# Building a nanobody against a YgiT-type zinc finger protein

The target is a YgiT-type zinc finger protein from Thiohalocapsa, and the sequence used may be a single domain of it: MPPPALNCPNCATQRLEAVLVRYRHRLGGHALIVEDVPCLRCPECGEEYLDIATLKLIESAHTAFRDRDRNRDTTQTRRARFADLGLP

The starting binder is a nanobody, with residues numbered simply by position along the chain: QVQLVEYGGGSVQAGGYLRLSCVASGSISSIMAVGWYRQAPGKERELVASIFYFGLTNYADSVKGRFTISRDNAKNTVYLQMNSLKPEDTAVYYCAAVILYGGVKTYWGQGTQVTVSS

Folding the sequences together gives this model.
């Protein structure tokens, strides 16, 4: 099957490209930096689009990291790779 | 996993109308966008229209003003209203769902034939 041919809804004619991005999520005073997050990006306007499932996974993982860090009193910024989210 | 089934294809006279439906089941909350594509004999598959989960849409220039894509979330269905049909619109029409989670994935329907006779 060919890759999906979606046009940027902001630019109308530009084809979106699949990229891996760094995503920063904040939860109160805690930050989670997620590496290698799948994203569609418009090469013209630079808009980046994420699906709902990706955002929900990041939010859930962040809550778990914040709760662990609160109990350990050591970290206000956590880093993770996207592929590692949801692992015990 | 997403399963898609197209409905509504058929034969009409030029100037007529059809409405295609794409009914989705499975992990539908992960869908980034649904697109309608078409392929005429001897031609490459082309994007006709798309709708993103956040509501924005795109259309190919050849169908602007004649085709409208829309979504009914209660029925998990995406529609393509095709008005003012022309013989050039004759093709197999496919819907596809695009998902980013776990890498870019595309799930295709089986296709439905649209034939517009002069």
């Amino acid at each position: 099957m060919p890759p999906p041919a979606l046009n940027c809804p902001n630019c109308a004619t530009q084809r979106l490209e699949a990229v891996l991005v760094r995503y920063r999520h904040r939860l109160g005073g805690h930050a989670l930096i997620v590496e290698d997050v799948p994203c569609l990006r418009c090469p013209e306007c630079g808009e980046e689009y994420l699906d709902i499932a990706t955002l929900k996974l990041i939010e859930s993982a962040h809550t778990a990291f914040r709760d662990r860090d609160r109990n350990r009193d050591t970290t206000q910024t956590r880093r993770a790779r996207f592929a590692d989210l949801g692992l015990p | 996993q997403v399963q898609l089934v197209e409905y509504g294809g058929g034969s009409v006279q030029a100037g007529g109308y059809l409405r295609l439906s794409c009914v989705a089941s499975g992990s539908i909350s992960s869908i980034m966008a649904v697109g309608w594509y078409r392929q005429a004999p001897g031609k490459e598959r082309e994007l006709v229209a798309s709708i993103f989960y956040f509501g924005l849409t795109n259309y190919a220039d050849s169908v602007k003003g004649r085709f409208t894509i829309s979504r009914d979330n209660a029925k998990n269905t995406v529609y393509l209203q095709m008005n003012s049909l022309k013989p050039e619109d004759t093709a197999v029409y496919y819907c596809a769902a695009v998902i980013l989670y776990g890498g870019v994935k595309t799930y295709w329907g089986q296709g439905t034939q649209v034939t517009v006779s002069s």

Every structure, contact and outcome described here was computed by a model; none was measured in an experiment.

## Y53->V + Y101->L

The first design changed two tyrosines. Y53, in the second binding loop (CDR2), made a side-chain hydrogen bond to the backbone of the target's L50 and rested against D51 and I52. Y101, in the long third loop (CDR3), lay against the target's A53, L57 and F82, while its own backbone hydrogen-bonded to D51. Valine and leucine are both greasy, but neither has a ring or a hydroxyl.

This was a far poorer predicted binder than the starting design, which remained the baseline. The model could not settle on a placement for either new residue, so there are no new contacts to compare. Losing two aromatic side chains at once probably left the surface underfilled, though the pair cannot show which loss mattered more.

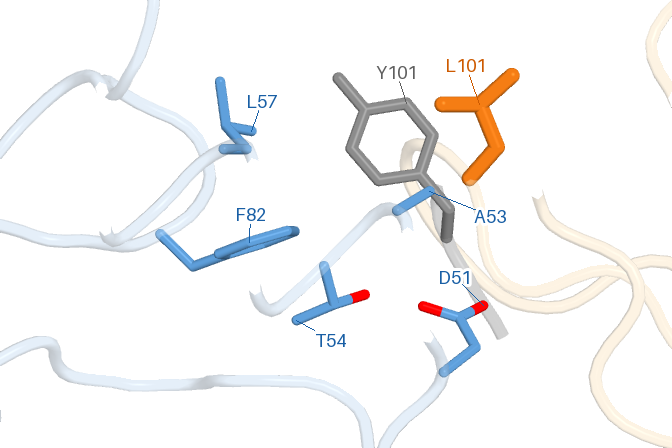
Y101->L laid onto the earlier design's pose, with the old side chain in gray, the new one in orange, and target residues D51, A53, T54, L57 and F82 in blue. Dashes in these pictures mark polar contacts in a single prediction; a bond that most other predictions lack is treated as absent in the text.

## V98->F

V98, also in CDR3, touched only L6, in the target's proline-rich N-terminal stretch. The substitution put a large, flat aromatic ring in place of a small branched side chain.

The change is expected to help, and F98 became part of the baseline. The new ring reached P4 as well as L6, and nearby N58 picked up contact with A12, including a hydrogen bond to its backbone. The likely reason is size: phenylalanine offers more greasy surface to a greasy part of the target.

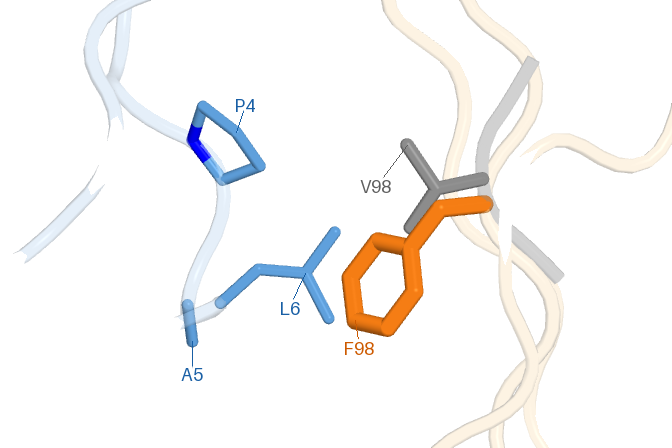
V98->F beside target residues P4, A5 and L6.

## S30->Y + Y53->D

S30, in the first binding loop (CDR1), sat at the edge of the interface, only marginally near the target's D51 and A53. Y53 still bonded to the backbone of L50 and lay against L50, D51 and I52. One substitution added a ring at the rim; the other swapped a ring for a small, negatively charged side chain close to D51, which is itself negative.

Despite that like charge, the design was a better predicted binder, and both changes were carried forward. Y30 now rested against A53, and D53 made a side-chain hydrogen bond to the backbone of I52. Residue 101 lost its backbone bond to D51 and its contact with A53. The new contacts at 30 and 53 may each have contributed, but the two were not separated.

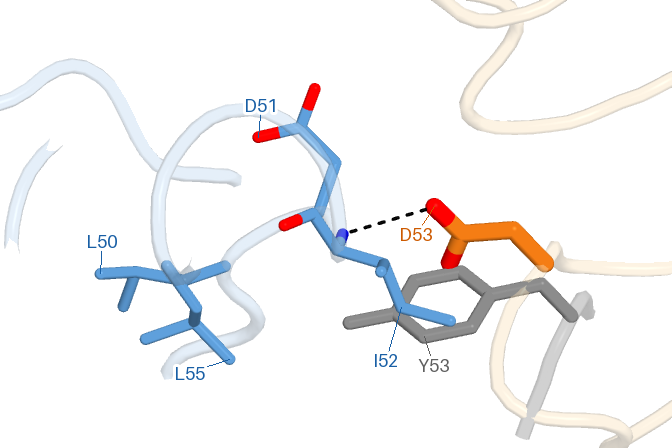
Y53->D beside target residues L50, D51, I52 and L55.

## M32->W + N58->L

M32, in CDR1, nestled among the target's L40, Y49, L50 and D51. N58, at the end of CDR2, lay against N7 and A12 and bonded through its side chain to the backbones of C8 and A12. The design replaced the flexible methionine with bulky tryptophan and the polar asparagine with greasy leucine.

It is expected to hurt badly, and the baseline stayed as it was. Neither new residue could be placed with any certainty. Leucine cannot form the side-chain hydrogen bonds that N58 made, which is a plausible part of the cost; the extra bulk at 32 may be another.

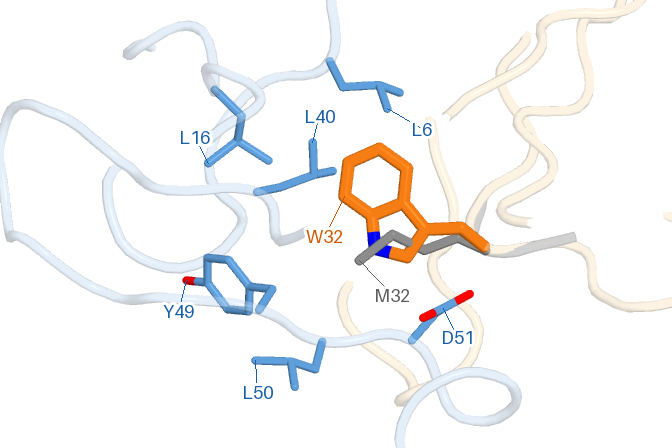
M32->W laid onto the earlier design's pose, beside target residues L6, L16, L40, Y49, L50 and D51.

## T106->W

T106, near the end of CDR3, had no steady contact with the target. Tryptophan, the largest side chain, was tried in its place.

The result was a better predicted binder, and W106 joined the baseline. The new side chain lay across P2, P3 and P4 of the target. Around it, A96 gained contact with P4, Y101 regained A53 and added T54, and L100 gave up its contact with L40. Aromatic rings often pair well with prolines, which probably explains why this position became useful.

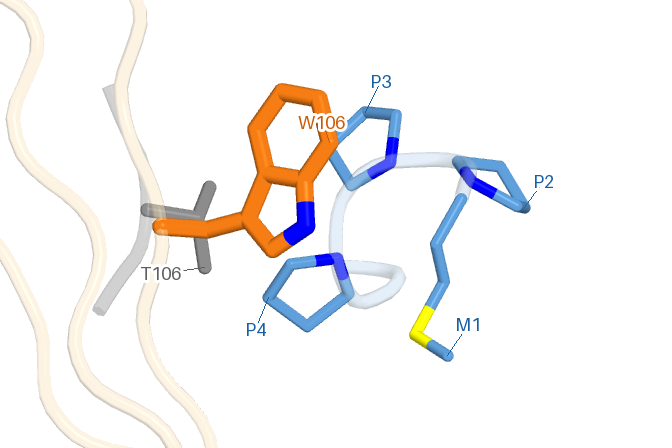
T106->W beside target residues M1, P2, P3 and P4.

## F54->I + Y101->F

F54, in CDR2, rested against the target's Y49. Y101 touched A53, T54, L57, F82 and L87. Here the phenylalanine became a smaller, ringless isoleucine, while the tyrosine lost only its hydroxyl.

This design, too, was a better predicted binder, and both substitutions were kept. I54 was left with only marginal contact near Y49, L50 and I52, but neighboring L56 now reached Y49. F101 held on to A53, T54, L57 and F82, let go of L87, and again had a backbone hydrogen bond to D51. Phenylalanine's fully greasy ring may suit those mostly nonpolar neighbors, but the pair does not reveal which change drove the gain.

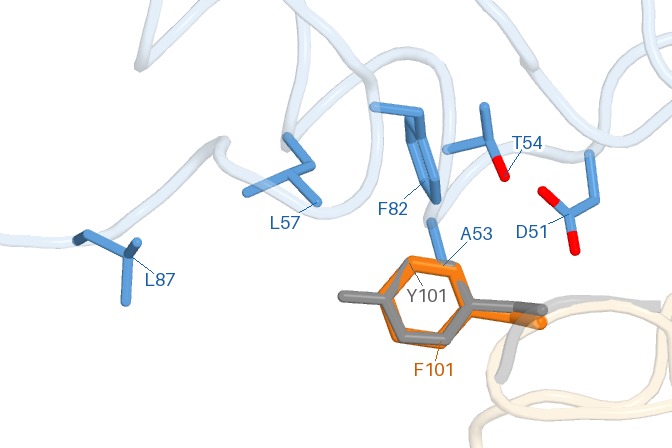
Y101->F beside target residues D51, A53, T54, L57, F82 and L87.

## D53->Y + W106->T

This design returned two positions to their starting residues. In the baseline, D53 bonded to the backbone of I52 and lay against D51 and I52. W106 covered P2, P3 and P4 and made a side-chain hydrogen bond to the backbone of M1.

The pair made a far poorer predicted binder, so D53 and W106 stayed. Neither restored residue had a dependable position in the model. Threonine is much too small to cover the prolines as tryptophan did, which likely accounts for some of the loss; the share owed to tyrosine is unclear.

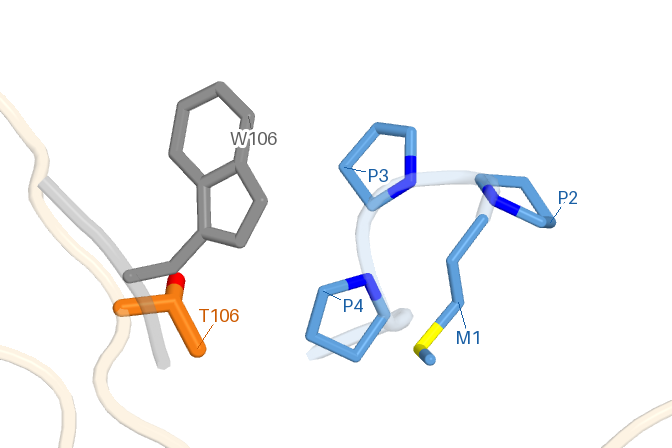
W106->T beside target residues M1, P2, P3 and P4.

## F52->I

F52, in CDR2, sat against the target's P9 and L16. Isoleucine kept the position greasy but removed the ring.

This single substitution is expected to hurt severely, and F52 was retained. The model no longer found a reliable arrangement for the residue. Since greasiness was preserved, the missing size and flat ring are the likeliest explanation.

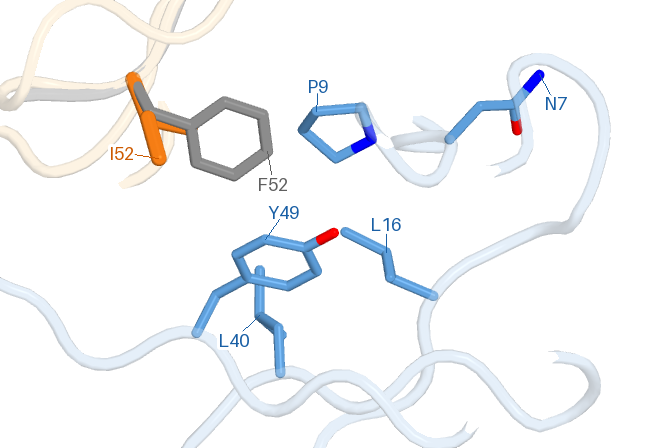
F52->I laid onto the earlier design's pose, beside target residues N7, P9, L16, L40 and Y49.

## L100->F

L100, in CDR3, rested against P38 and C39 on one of the target's strands. Phenylalanine tested whether a bigger greasy side chain would do better there.

The prediction was far worse, and L100 stayed in the baseline. F100 still touched P38 but exchanged C39 for L40. Its neighbors moved as well: F98 traded L40 for P4, and F101 lost both its backbone bond to D51 and its contact with T54. The ring was probably too large for this spot, disturbing the rest of the loop.

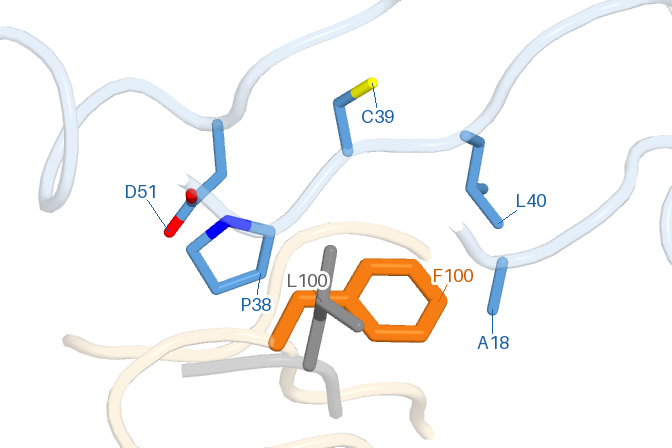
L100->F beside target residues A18, P38, C39, L40 and D51.

## S50->D + D53->E

S50, in CDR2, came only marginally close to L6, while D53 bonded to the backbone of I52. The design introduced a negative charge at 50 and lengthened the acid at 53 by one carbon.

It was a far poorer predicted binder, and neither change was adopted. That happened even though D50 gained contact with L6 and a side-chain bond to the backbone of N7, and E53 kept its bond to I52. Elsewhere, N58 lost its bonds to C8 and A12, and L56 lost Y49. The added negative charge may have been unwelcome, but the contacts do not settle the matter.

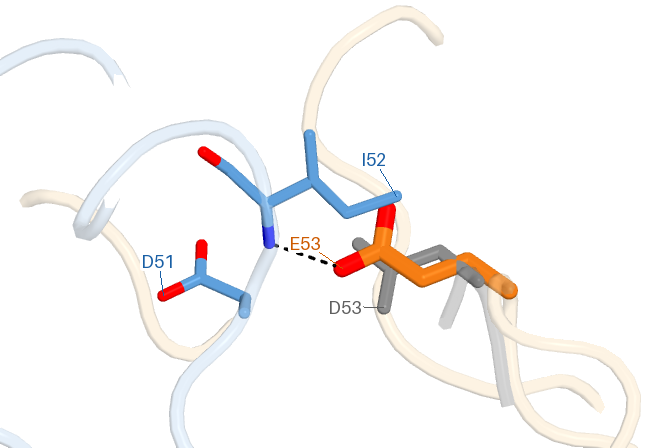
D53->E beside target residues D51 and I52.

## F101->S

F101 lay against A53, T54, L57 and F82, with its backbone bonded to D51. Serine replaced the ring with a tiny polar side chain.

The substitution is expected to hurt greatly, so F101 remained. Serine's position could not be modelled with confidence. It is too small and too polar to replace the ring's greasy contacts, which is the probable cause.

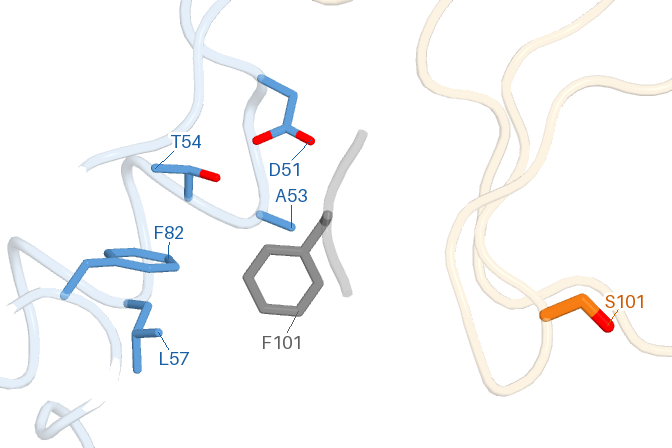
F101->S laid onto the earlier design's pose, beside target residues D51, A53, T54, L57 and F82.

## S50->R + D53->F

This time the marginal S50 became a long, positively charged arginine, and D53, with its bond to the I52 backbone, became a greasy aromatic.

Predicted binding fell sharply, and the baseline did not change. Neither residue settled into a trustworthy position. Phenylalanine cannot make the side-chain hydrogen bond that D53 supplied, a likely contributor, though arginine's effect is mixed in with it.

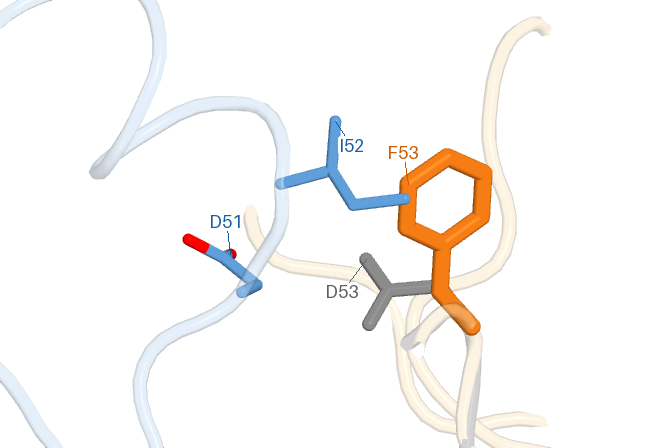
D53->F laid onto the earlier design's pose, beside target residues D51 and I52.

## I54->F + N58->S

I54 had only marginal contact with the target, whereas N58 lay against N7 and bonded to the backbones of C8 and A12. The design restored the starting phenylalanine at 54 and shortened the polar side chain at 58.

It was a poorer predicted binder, though not drastically so, and was set aside. F54 regained Y49, and R45 gained M1. Against that, S58 kept only fleeting contact, L56 lost Y49, and W106 lost P2 and its bond to M1. Serine's short reach is a reasonable suspect, but the pair leaves it unproven.

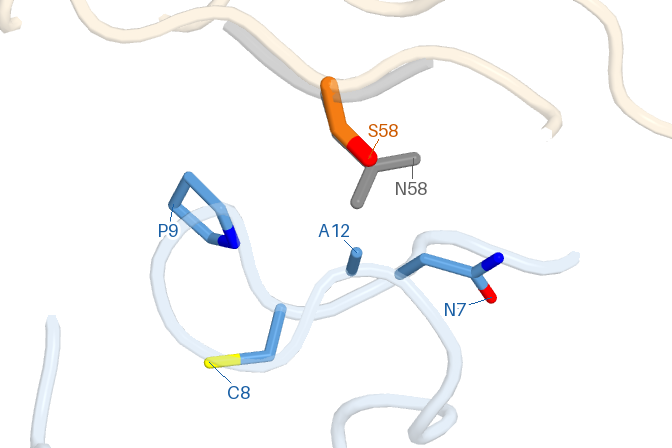
N58->S beside target residues N7, C8, P9 and A12.

## L56->V

L56, in CDR2, touched the target's P9 and Y49. Valine is also greasy, but one carbon shorter.

The shorter side chain is expected to hurt, and L56 was kept. V56 still met P9 but no longer Y49, and F101 lost its backbone bond to D51. The simplest reading is that valine does not reach far enough to serve both neighbors.

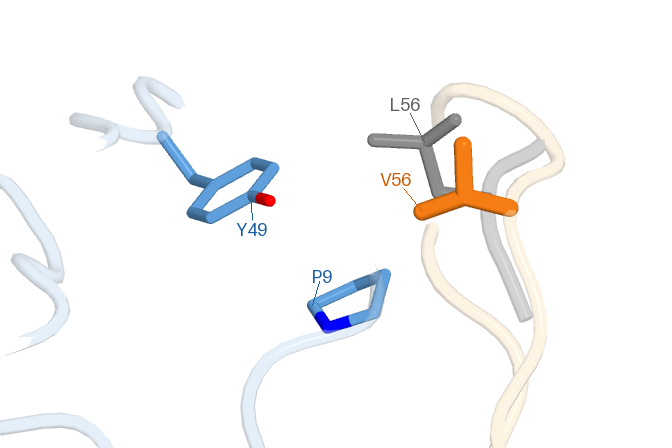
L56->V beside target residues P9 and Y49.

## D53->S + L100->V

D53 bonded to the I52 backbone, and L100 rested against P38 and C39. Both were exchanged for smaller residues, one polar and one greasy.

The design ranked far below the baseline, which was left untouched. S53 preserved the bond to I52 but lost contact with D51. V100 kept P38 and swapped C39 for L40. Further away, Y37 lost contact with A5, and the bonds from F101 to D51 and from W106 to M1 disappeared. Lost side-chain bulk may have loosened the fit, but the two effects cannot be separated.

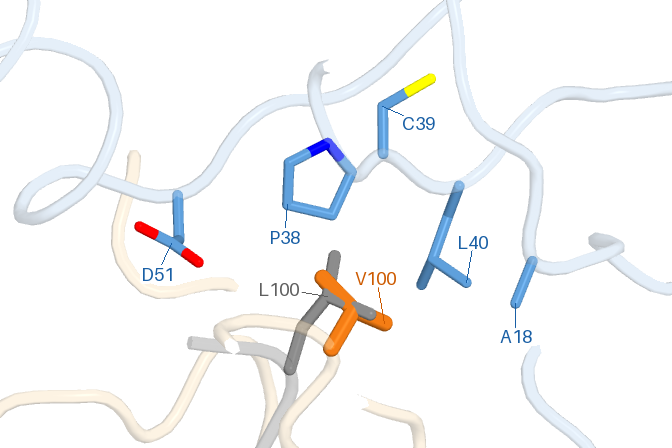
L100->V beside target residues A18, P38, C39, L40 and D51.

## D53->M

Here position 53 was changed alone. Methionine is longer than aspartate, uncharged and greasy, so it removed both the like charge near D51 and the side-chain bond to I52.

Removing the charge did not pay: this was a far poorer predicted binder, and D53 stayed. M53 was only marginally near I52. F52 gained L40 and Y49, and I54 gained D51, but Y30 and F101 both lost A53, and F101 lost its bond to D51. The missing polar bond is the likeliest reason.

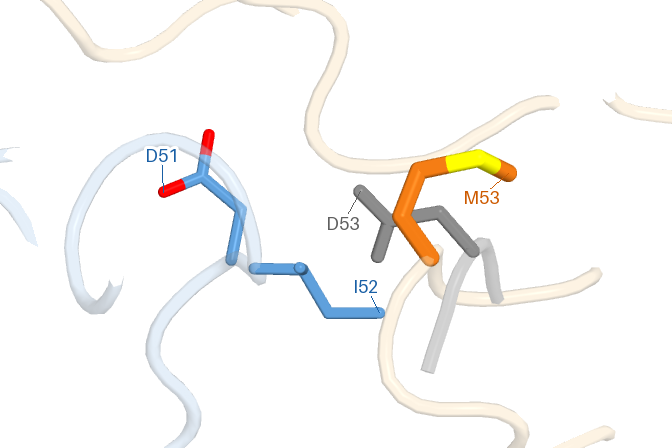
D53->M beside target residues D51 and I52.

## W106->T

This substitution, seen earlier in a pair, was now tested alone. W106 covered P2, P3 and P4 and bonded to the backbone of M1.

Going back to threonine made a poorer predicted binder, by a plain margin rather than a huge one, so W106 was retained. T106 touched only P4. As before, the small side chain probably cannot cover the proline stretch.

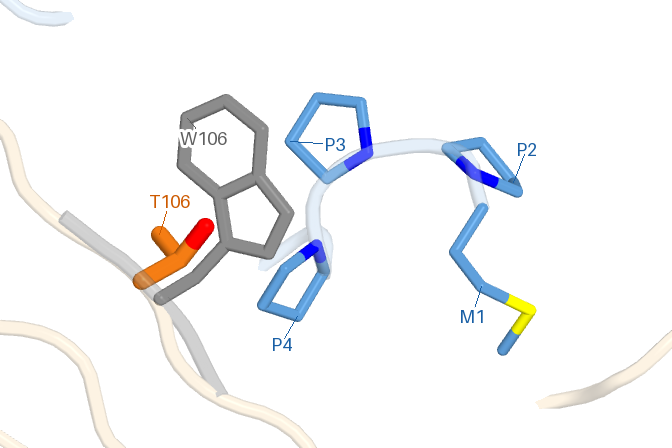
W106->T, tested alone, beside target residues M1, P2, P3 and P4.

## N58->Q

N58 lay against N7 and bonded to the backbones of C8 and A12. Glutamine carries the same polar group on a side chain one carbon longer.

The prediction was essentially level with the baseline, and N58 was kept. Q58 still touched N7 and bonded to A12; it gave up the bond to C8 and gained contact with P9. Those exchanges may roughly cancel, as the shared polar group would suggest.

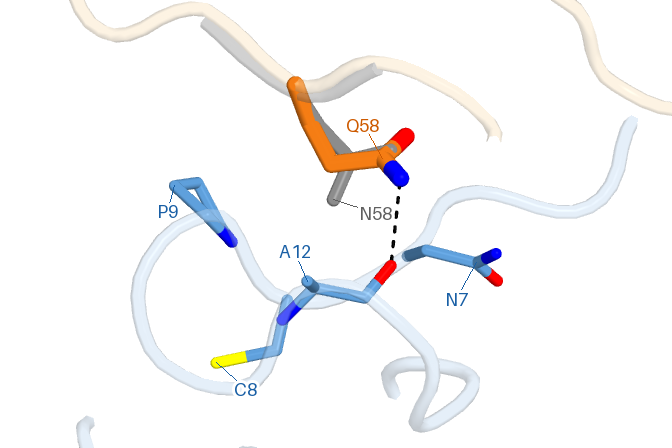
N58->Q beside target residues N7, C8, P9 and A12.

## The final design

The best design overall was the one carrying S30->Y, Y53->D, F54->I, V98->F, Y101->F and T106->W, and it was a far better predicted binder than the start: QVQLVEYGGGSVQAGGYLRLSCVASGSISYIMAVGWYRQAPGKERELVASIFDIGLTNYADSVKGRFTISRDNAKNTVYLQMNSLKPEDTAVYYCAAFILFGGVKWYWGQGTQVTVSS

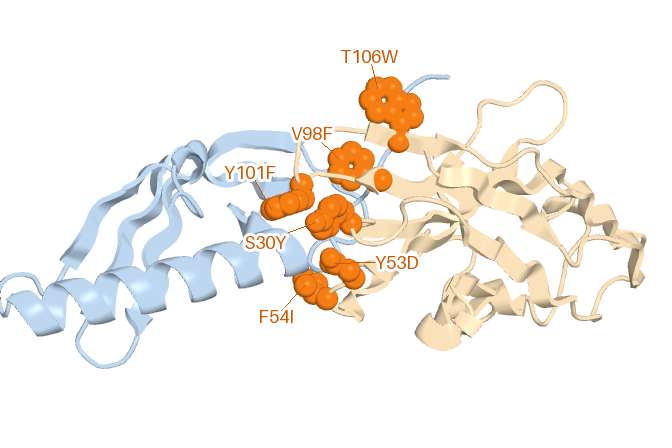
The whole final complex, with the target in pale blue, the binder in pale orange, and the side chains that differ from the start shown as orange spheres.

## What this target wants from a binder

The predictions favor broad, greasy contact along the target's N-terminal stretch, with large aromatic side chains at binder positions 98 and 106. Phenylalanine beat valine at 98, and tryptophan beat threonine at 106 whether it was being added or removed.

CDR2 needs particular shapes. Position 52 favors phenylalanine over isoleucine, and position 56 favors leucine over valine. At 58, asparagine and glutamine were about equal, so a polar side chain with some reach seems right; serine and leucine did worse, but only alongside other changes.

In CDR3, position 100 favors leucine: phenylalanine alone was much worse, and valine did badly in a pair. Position 101 favors an aromatic ring against A53, L57 and F82. Serine failed there alone, while the step from tyrosine to phenylalanine helped only as part of a pair.

Position 53 favors aspartate, despite the negative D51 nearby. Methionine alone was far worse, and tyrosine, glutamate, phenylalanine and serine all fell short in pairs. A hydrogen bond to I52 is not enough by itself, since glutamate and serine kept one.

Some questions stay open. The separate effects of tyrosine at 30 and isoleucine at 54 were never isolated, nor were those of tryptophan at 32 or a charge at 50. The safest course the predictions suggest is to keep the rings at 52, 98, 101 and 106, keep leucine at 56 and 100, keep aspartate at 53, and avoid trading any of them for a side chain that is merely similar in greasiness or charge.